# Editing a nanobody against the flagellar protein FliL

FliL is a protein associated with the bacterial flagellar motor, and this one comes from Pseudomonadota. The site of interest is a mostly helical surface, with a few loop residues, that mixes hydrophobic, polar and charged side chains.

Target sequence: MRNFWTIFTVALLIFSASAQANESKEGGSSPYAKLEVFTVNLQGLTHYLQVGIALKVSKSEVGEEVKVWNPVIRHELILLLSSQNSEELATTEGKKKVMAAIKTVINKILKLDDKEGVTDVLFESFVIQ

Starting nanobody, 124 residues: EVQLVESGGGVVQPGRSLRLSCAASGFTFSKNYMHWVRQAPGKGLEWIGNIYPGGLTNYNPSLKSLVTISRDDSTNTLYLQMNSLRAEDTAIYYCAKDDPNTVSYNPLDRLDYWGKGTLVTVSS

Predicted structure:
Amino acid sequence: MRNFWTIFTVALLIFSASAQANESKEGGSSPYAKLEVFTVNLQGLTHYLQVGIALKVSKSEVGEEVKVWNPVIRHELILLLSSQNSEELATTEGKKKVMAAIKTVINKILKLDDKEGVTDVLFESFVIQ
Amino acid sequence: EVQLVESGGGVVQPGRSLRLSCAASGFTFSKNYMHWVRQAPGKGLEWIGNIYPGGLTNYNPSLKSLVTISRDDSTNTLYLQMNSLRAEDTAIYYCAKDDPNTVSYNPLDRLDYWGKGTLVTVSS
């Protein structure tokens, strides 16, 4: 029992370390930095939004800064998204305005111009319920 | 030097509409968040709302039905449209610039430059 537990634990840790290392290398090859899914209550609290966001970055170093600042980025985006109206968000124009605002907010946090930081924002998924 | 100059204030009858303007200079207007704030006589500052680059707006929930914020980046001008004005909307209205270096939950703590304000008096 003690040897089985030890061997099993070592194998799981090795597998996890390999996966994390591969994610770092694979992330460095993409011009996109993906954020974890947001789930927020919208204005009025009668609807909520689930949204997947991908950020186009000017260079891989920006993607690494997004990871470093992730808690601040998530905080600011939760505040931004939760203040929005569900009817406006359902429109194409509302989504375009939100994408522009997300870019501005993130580049403010990173202290980079729009040309040198996040250059574009994409919705990978967008569900209002 | 950053300058914000409000205009369009004056005396207006209840139920009327009024549009305020704010002429901005000394910074890249098109890349900055802009805010409207008001102060009624004998009261504290009340945040009205803001507008991001690209036109997304956020409003104080208590004022959302009364106001619309817009911007024209070609003329560096911020606007506040107010409708169905009431006596309680009498205030000095300020245009303010968001500080690019401050991140705060309270929008009033994020403002680095303010205009001198324009007085709106709603009176019959």

Every structure described here, like every gain or loss in binding, was computed rather than measured. Residues are numbered sequentially along each chain, not by an antibody scheme. The nanobody's binding loops are called CDR1, CDR2 and CDR3.

## Y52Q + N58D

With the starting design as the baseline, Y52Q + N58D lowered predicted affinity for FliL. The edits replaced an aromatic ring in CDR2 with a polar amide and added a negative charge to the same loop. Neither the start nor this variant could be placed reliably on the target, so contacts could not explain the drop.

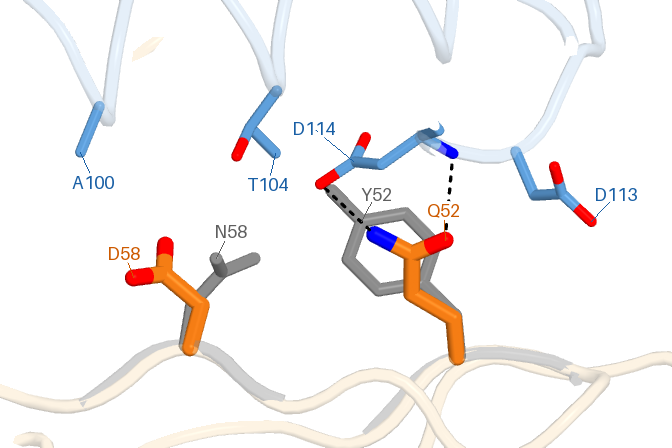
Y52Q + N58D with the old binder laid onto the new pose, showing old side chains in gray, new ones in orange, and FliL's Ala100, Thr104, Asp113 and Asp114 in blue. These views use one predicted model apiece and draw its polar contacts as dashes; some don't hold up in repeat predictions, and the text doesn't count them.

## G54Y + P100E

G54Y + P100E appeared to impair modelled binding. Glycine allows unusual backbone turns and proline restricts them, so these edits may have reshaped CDR2 and CDR3, respectively. The binding position remained uncertain, and the starting design was kept.

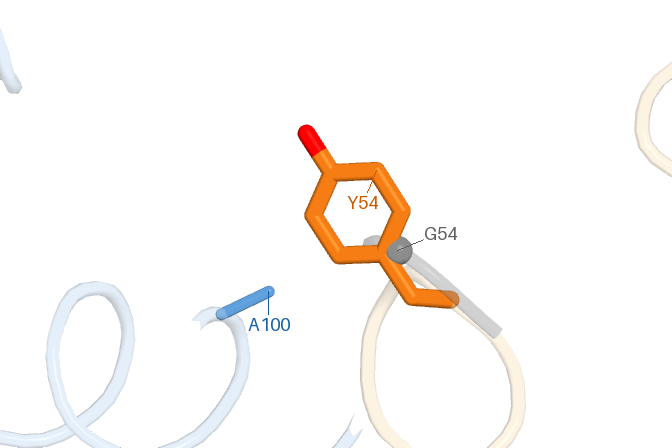
G54Y, shown with FliL's Ala100.

## L56Y + D99G

Judged against the start, the predicted effect of L56Y + D99G was a reduction in binding. CDR2 gained a bulkier side chain, while CDR3 traded a charge for flexibility. Again there was no dependable interface to interpret.

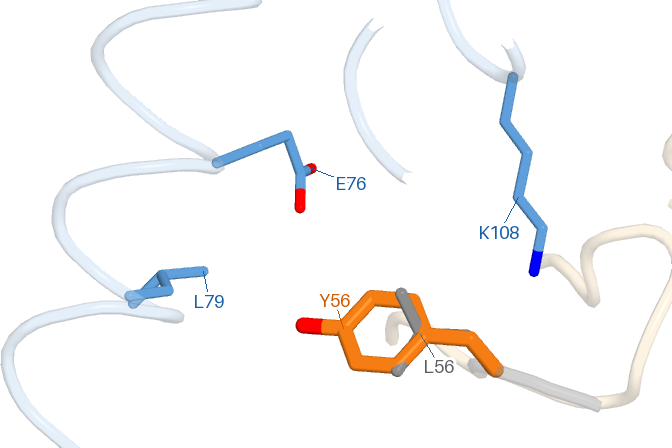
L56Y with FliL's Glu76, Leu79 and Lys108, the old binder laid onto the new pose.

## Y52V + V103F

Relative to the start, Y52V + V103F lowered computed affinity. The pair removed an aromatic ring from CDR2 and added one to CDR3. No clear binding position emerged, leaving the cause unknown.

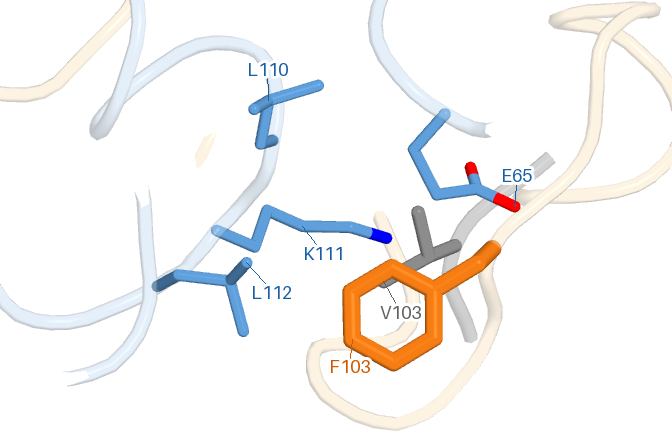
V103F with FliL's Glu65, Leu110, Lys111 and Leu112, the old binder laid onto the new pose.

## V103L

V103L appeared to improve predicted binding. Where the valine version had no reliable placement, this one settled onto FliL, with Leu103 of CDR3 resting against the target's Lys108 and Ile109. Leucine reaches one carbon farther than valine, which plausibly let it meet the isoleucine and the hydrocarbon stem of the lysine. This variant became the best design so far.

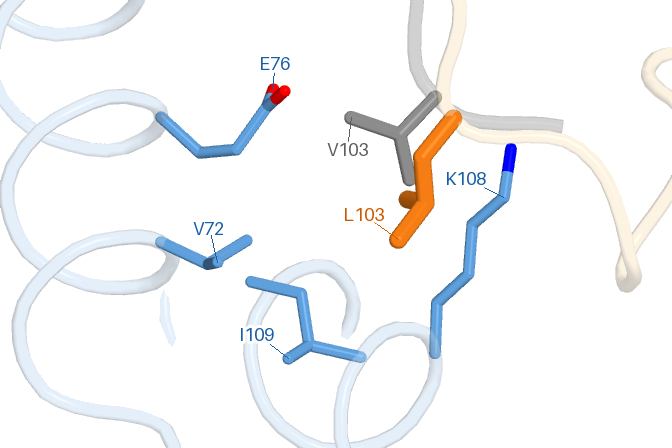
V103L, shown with FliL's Val72, Glu76, Lys108 and Ile109.

## Y52F + P53R

Against the V103L design, the effect of Y52F + P53R was a large reduction in predicted binding. In CDR2, Tyr52 had nestled against FliL's Leu80, Ala101 and Val105, and Pro53 against its Thr104. After the edits, the placement became uncertain. Phenylalanine only removes a hydroxyl, whereas arginine replaces a compact, rigid residue with a long, charged one. That made P53R the likelier culprit, though neither edit was tried alone.

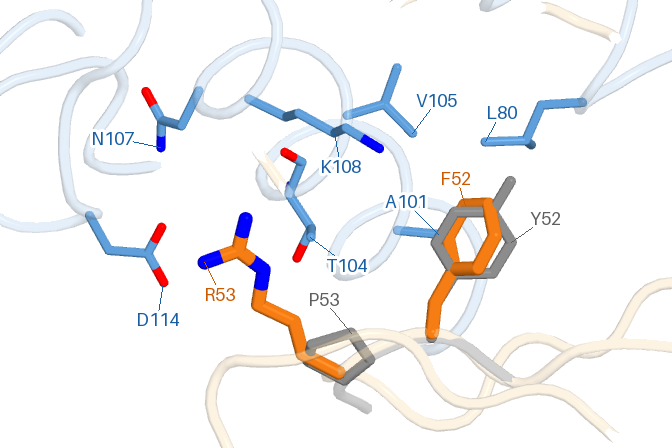
Y52F + P53R laid onto the earlier pose, with FliL residues including Leu80, Ala101, Thr104 and Val105.

## G54D + T102S

Compared with the best design so far, G54D + T102S sharply lowered predicted affinity. The binder's Gly54 had grazed FliL's Lys97 and Ala100, and the backbone of its Thr102 had hydrogen-bonded to the target's Lys108. The variant had no well-defined position. Serine could in principle keep a backbone bond, and aspartate near a lysine might seem attractive, but the CDR2 turn may have needed glycine's small size or flexibility.

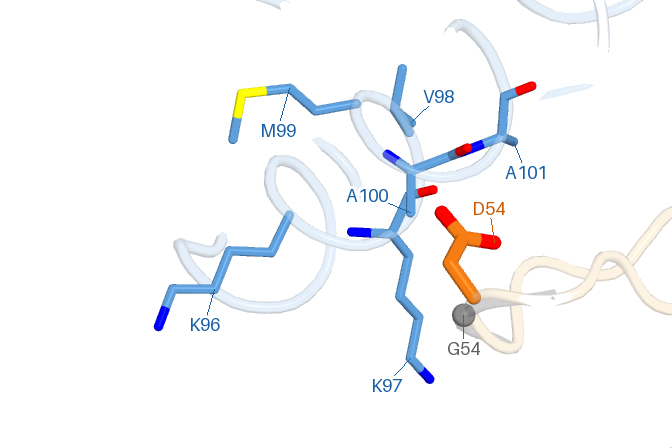
G54D laid onto the earlier pose, with FliL's Lys96 through Ala101.

## P53Y + Y105S

P53Y + Y105S appeared to impair modelled binding severely. The binder's Pro53 had lain against FliL's Thr104, and its Tyr105, in CDR3, against the target's His75. With bulk added at the first position and removed from the second, no trustworthy pose remained. Either edit could have been responsible.

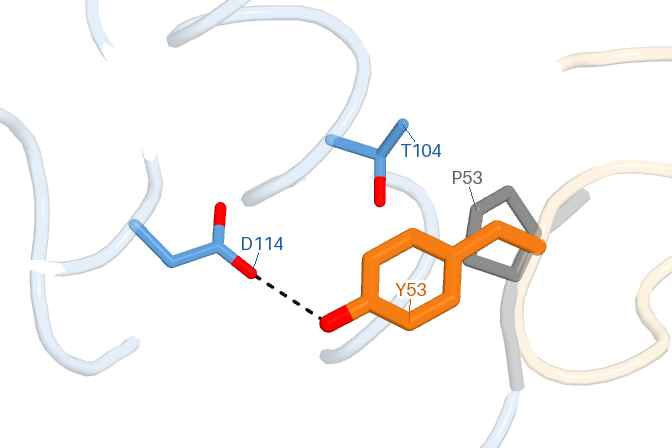
P53Y, shown with FliL's Thr104 and Asp114.

## P53Q + L56F

The computed effect of P53Q + L56F, judged against the best design so far, was a steep reduction in binding. Leu56 of CDR2 had fitted among FliL's Leu80, Gln84, Lys97, Val98 and Ala101, but the variant could not be placed with confidence. A flat phenyl ring may have suited that patch less well than a branched leucine, although the loss of the binder's Pro53 offered another explanation.

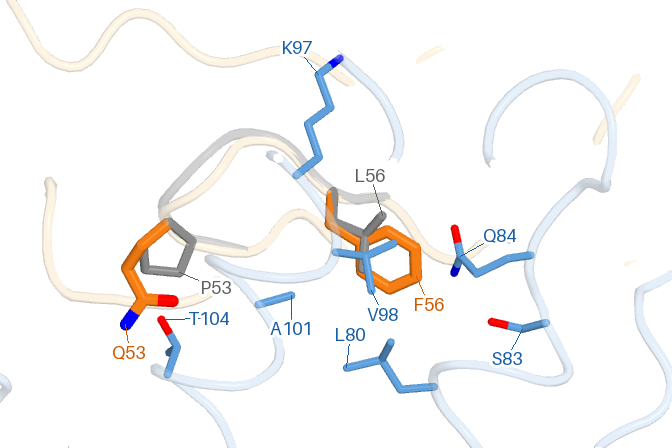
P53Q + L56F laid onto the earlier pose, with FliL's Leu80, Ser83, Gln84, Lys97, Val98, Ala101 and Thr104.

## G55A + Y105N

With the V103L design still the baseline, G55A + Y105N lowered predicted affinity. The binder's Ala55 brushed FliL's Lys97 just as glycine had, and its Asn105 hydrogen-bonded to the target's His75 where tyrosine had packed. The new bond may not have repaid the lost packing, or the added methyl group may have strained CDR2.

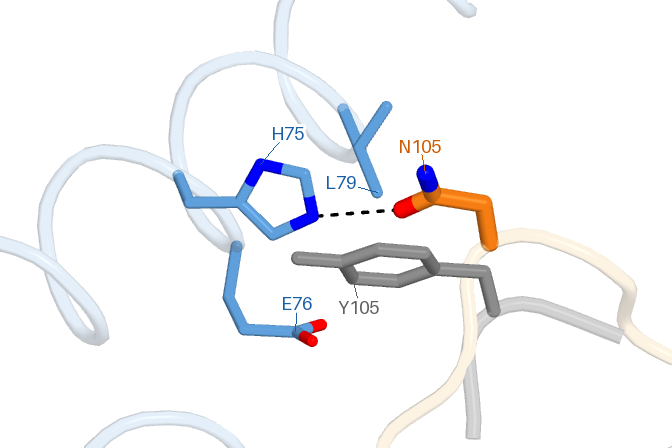
Y105N, shown with FliL's His75, Glu76 and Leu79.

## Y33L

Y33L appeared to weaken predicted binding. Tyr33 of CDR1 had leaned on FliL's Thr104, Val105 and Lys108, while leucine made no lasting contact, perhaps because it was too short.

The effects spread through the interface. The binder gained hydrogen bonds from Asn32 to FliL's Lys108 and from the Tyr59 backbone to FliL's Gln43, and its Asn58 packed against the target's Ser83. However, its Lys64 left Gln43, and both its Asp98 salt bridge and its Asp99 backbone bond to Lys108 disappeared. Those losses seem to have outweighed the gains.

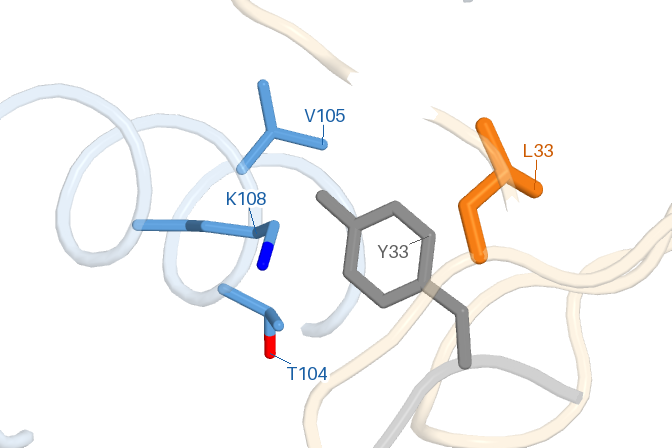
Y33L, shown with FliL's Thr104, Val105 and Lys108.

## L56W + D98E

Judged against the best design so far, L56W + D98E brought a large reduction in expected binding. The edits altered both the binder's well-packed Leu56 and its Asp98, the CDR3 salt-bridge partner of FliL's Lys108, and the pose became unreliable. Since glutamate preserves the charge, crowding by tryptophan seemed the more natural explanation.

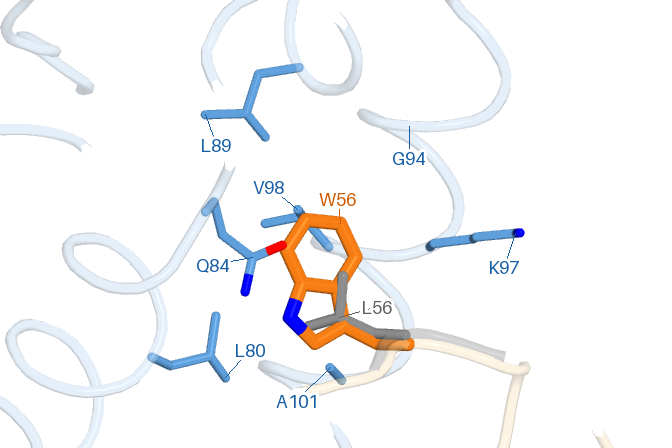
L56W laid onto the earlier pose, with FliL residues including Leu80, Gln84, Lys97, Val98 and Ala101.

## N58A + Y105D

Relative to the V103L design, N58A + Y105D greatly raised predicted affinity. The binder's Asn58 had hydrogen-bonded to FliL's Ser83 and Gln84. Alanine only skimmed them, but the backbone of neighbouring Thr57 gained a bond to Gln84, suggesting that a smaller side chain let CDR2 settle differently. The binder's Lys64 lost its contact with the target's Gln43.

In CDR3, Asp105 replaced tyrosine's packing against FliL's His75 with a hydrogen bond. Asparagine had also bonded to His75 in a variant that fared worse, so the bond alone did not explain the gain. Aspartate's charge or the different partner edit could have made the difference. Both edits were carried forward alongside V103L.

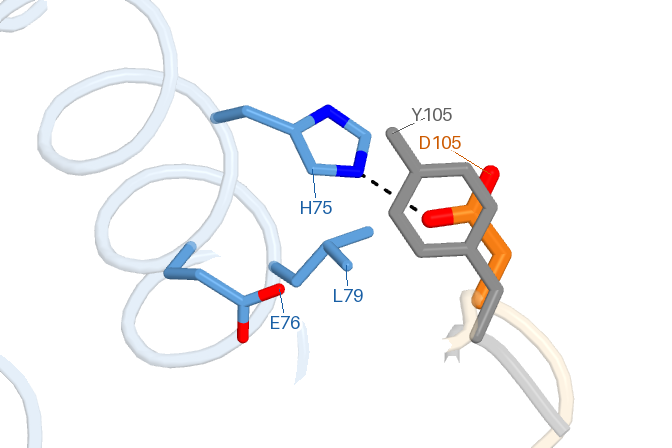
Y105D, shown with FliL's His75, Glu76 and Leu79.

## L56F + L103V

L56F + L103V appeared to impair computed binding badly compared with the newly improved design. The binder's Leu56 had covered the patch around FliL's Leu80 and Val98, and its Leu103 had met the target's Lys108 and Ile109. Without these leucines, the nanobody had no convincing placement. This fitted the earlier benefit of V103L, though phenylalanine may have added to the damage.

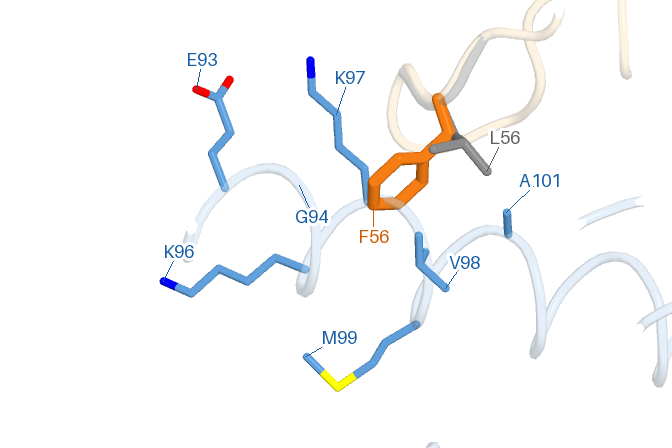
L56F laid onto the earlier pose, with FliL residues including Gly94, Lys97, Val98 and Ala101.

## Y33Q + D98E

The predicted effect of Y33Q + D98E, against the best design so far, was a large improvement in binding. The binder's Tyr33 had packed against FliL's Thr104 and Val105, whereas Gln33 found no consistent partner on the target. Glu98 kept aspartate's salt bridge to FliL's Lys108, and the binder's Arg110 lost its salt bridge to the target's Glu76.

These contacts did not account for the gain. Glutamate's extra reach may have improved the geometry of the bridge, and glutamine may have suited the polar surroundings better than leucine had. Both edits were kept.

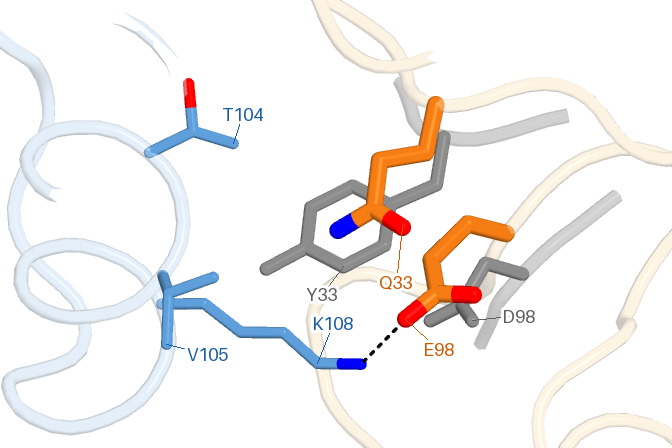
Y33Q + D98E, shown with FliL's Thr104, Val105 and Lys108.

## Q33Y + T102V

With that design as the baseline, Q33Y + T102V greatly lowered predicted affinity. Unlike glutamine, the restored Tyr33 hydrogen-bonded to FliL's Thr104 and the backbone of its Val105, and pressed against Val105 and Lys108. The binder's Val102 retained threonine's backbone bond to Lys108.

Richer contacts thus accompanied a much worse result and could not explain it. Tyrosine may have fitted poorly alongside the binder's Glu98, or threonine's hydroxyl may have helped shape CDR3. Neither edit was kept.

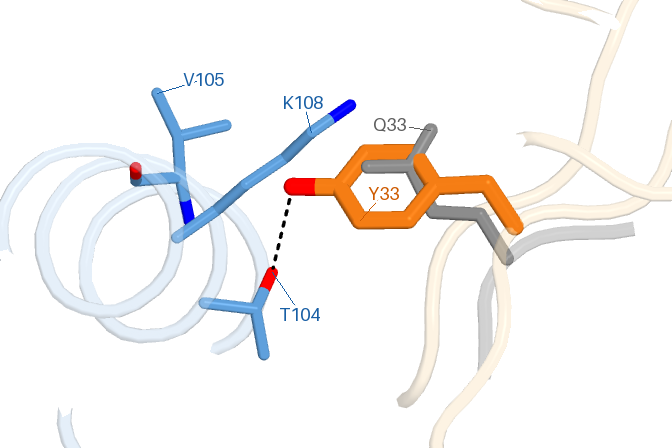
Q33Y, shown with FliL's Thr104, Val105 and Lys108.

## The final design: Y33Q + N58A + D98E + V103L + Y105D

The best design overall combined these five edits. It had a confidently modelled interface and was predicted to bind far better than the start.

Final sequence: EVQLVESGGGVVQPGRSLRLSCAASGFTFSKNQMHWVRQAPGKGLEWIGNIYPGGLTAYNPSLKSLVTISRDDSTNTLYLQMNSLRAEDTAIYYCAKEDPNTLSDNPLDRLDYWGKGTLVTVSS

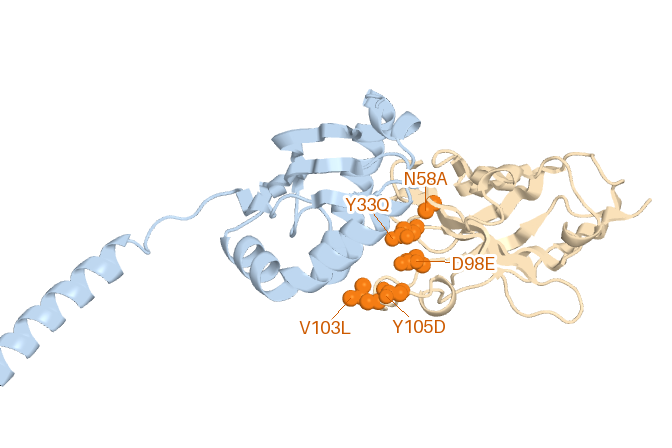
The whole final complex, with FliL in pale blue, the nanobody in pale orange and the side chains that differ from the start as orange spheres.

## What FliL wants from a binder

The predictions favored a largely hydrophobic grip from CDR2. The binder's Tyr52 and Leu56 covered the patch around FliL's Leu80, Val98, Ala101 and Val105, its Pro53 met the target's Thr104, and its Thr57 backbone bonded to the target's Gln84.

In CDR3, they favored surrounding FliL's Lys108 with an acidic side chain at binder position 98, backbone hydrogen bonds from positions 99 and 102, and a medium-sized aliphatic leucine at 103. That leucine was the only gain traced to a single edit. A small alanine at 58 was favored together with an aspartate at 105 that bonded to FliL's His75, and a polar glutamine at 33 together with glutamate at 98. Some like charges were tolerated, with the binder's Asp105 near the target's Glu76 and its Arg110 near the target's Lys108.

The predictions argued against aromatic residues at binder position 56 and against replacing Tyr52, Pro53, Gly54, Gly55 or Thr102, although all that evidence came from paired edits. Overall, they favored preserving the CDR2 turn and tuning side-chain length around FliL's Lys108 over simply adding bulk or contacts.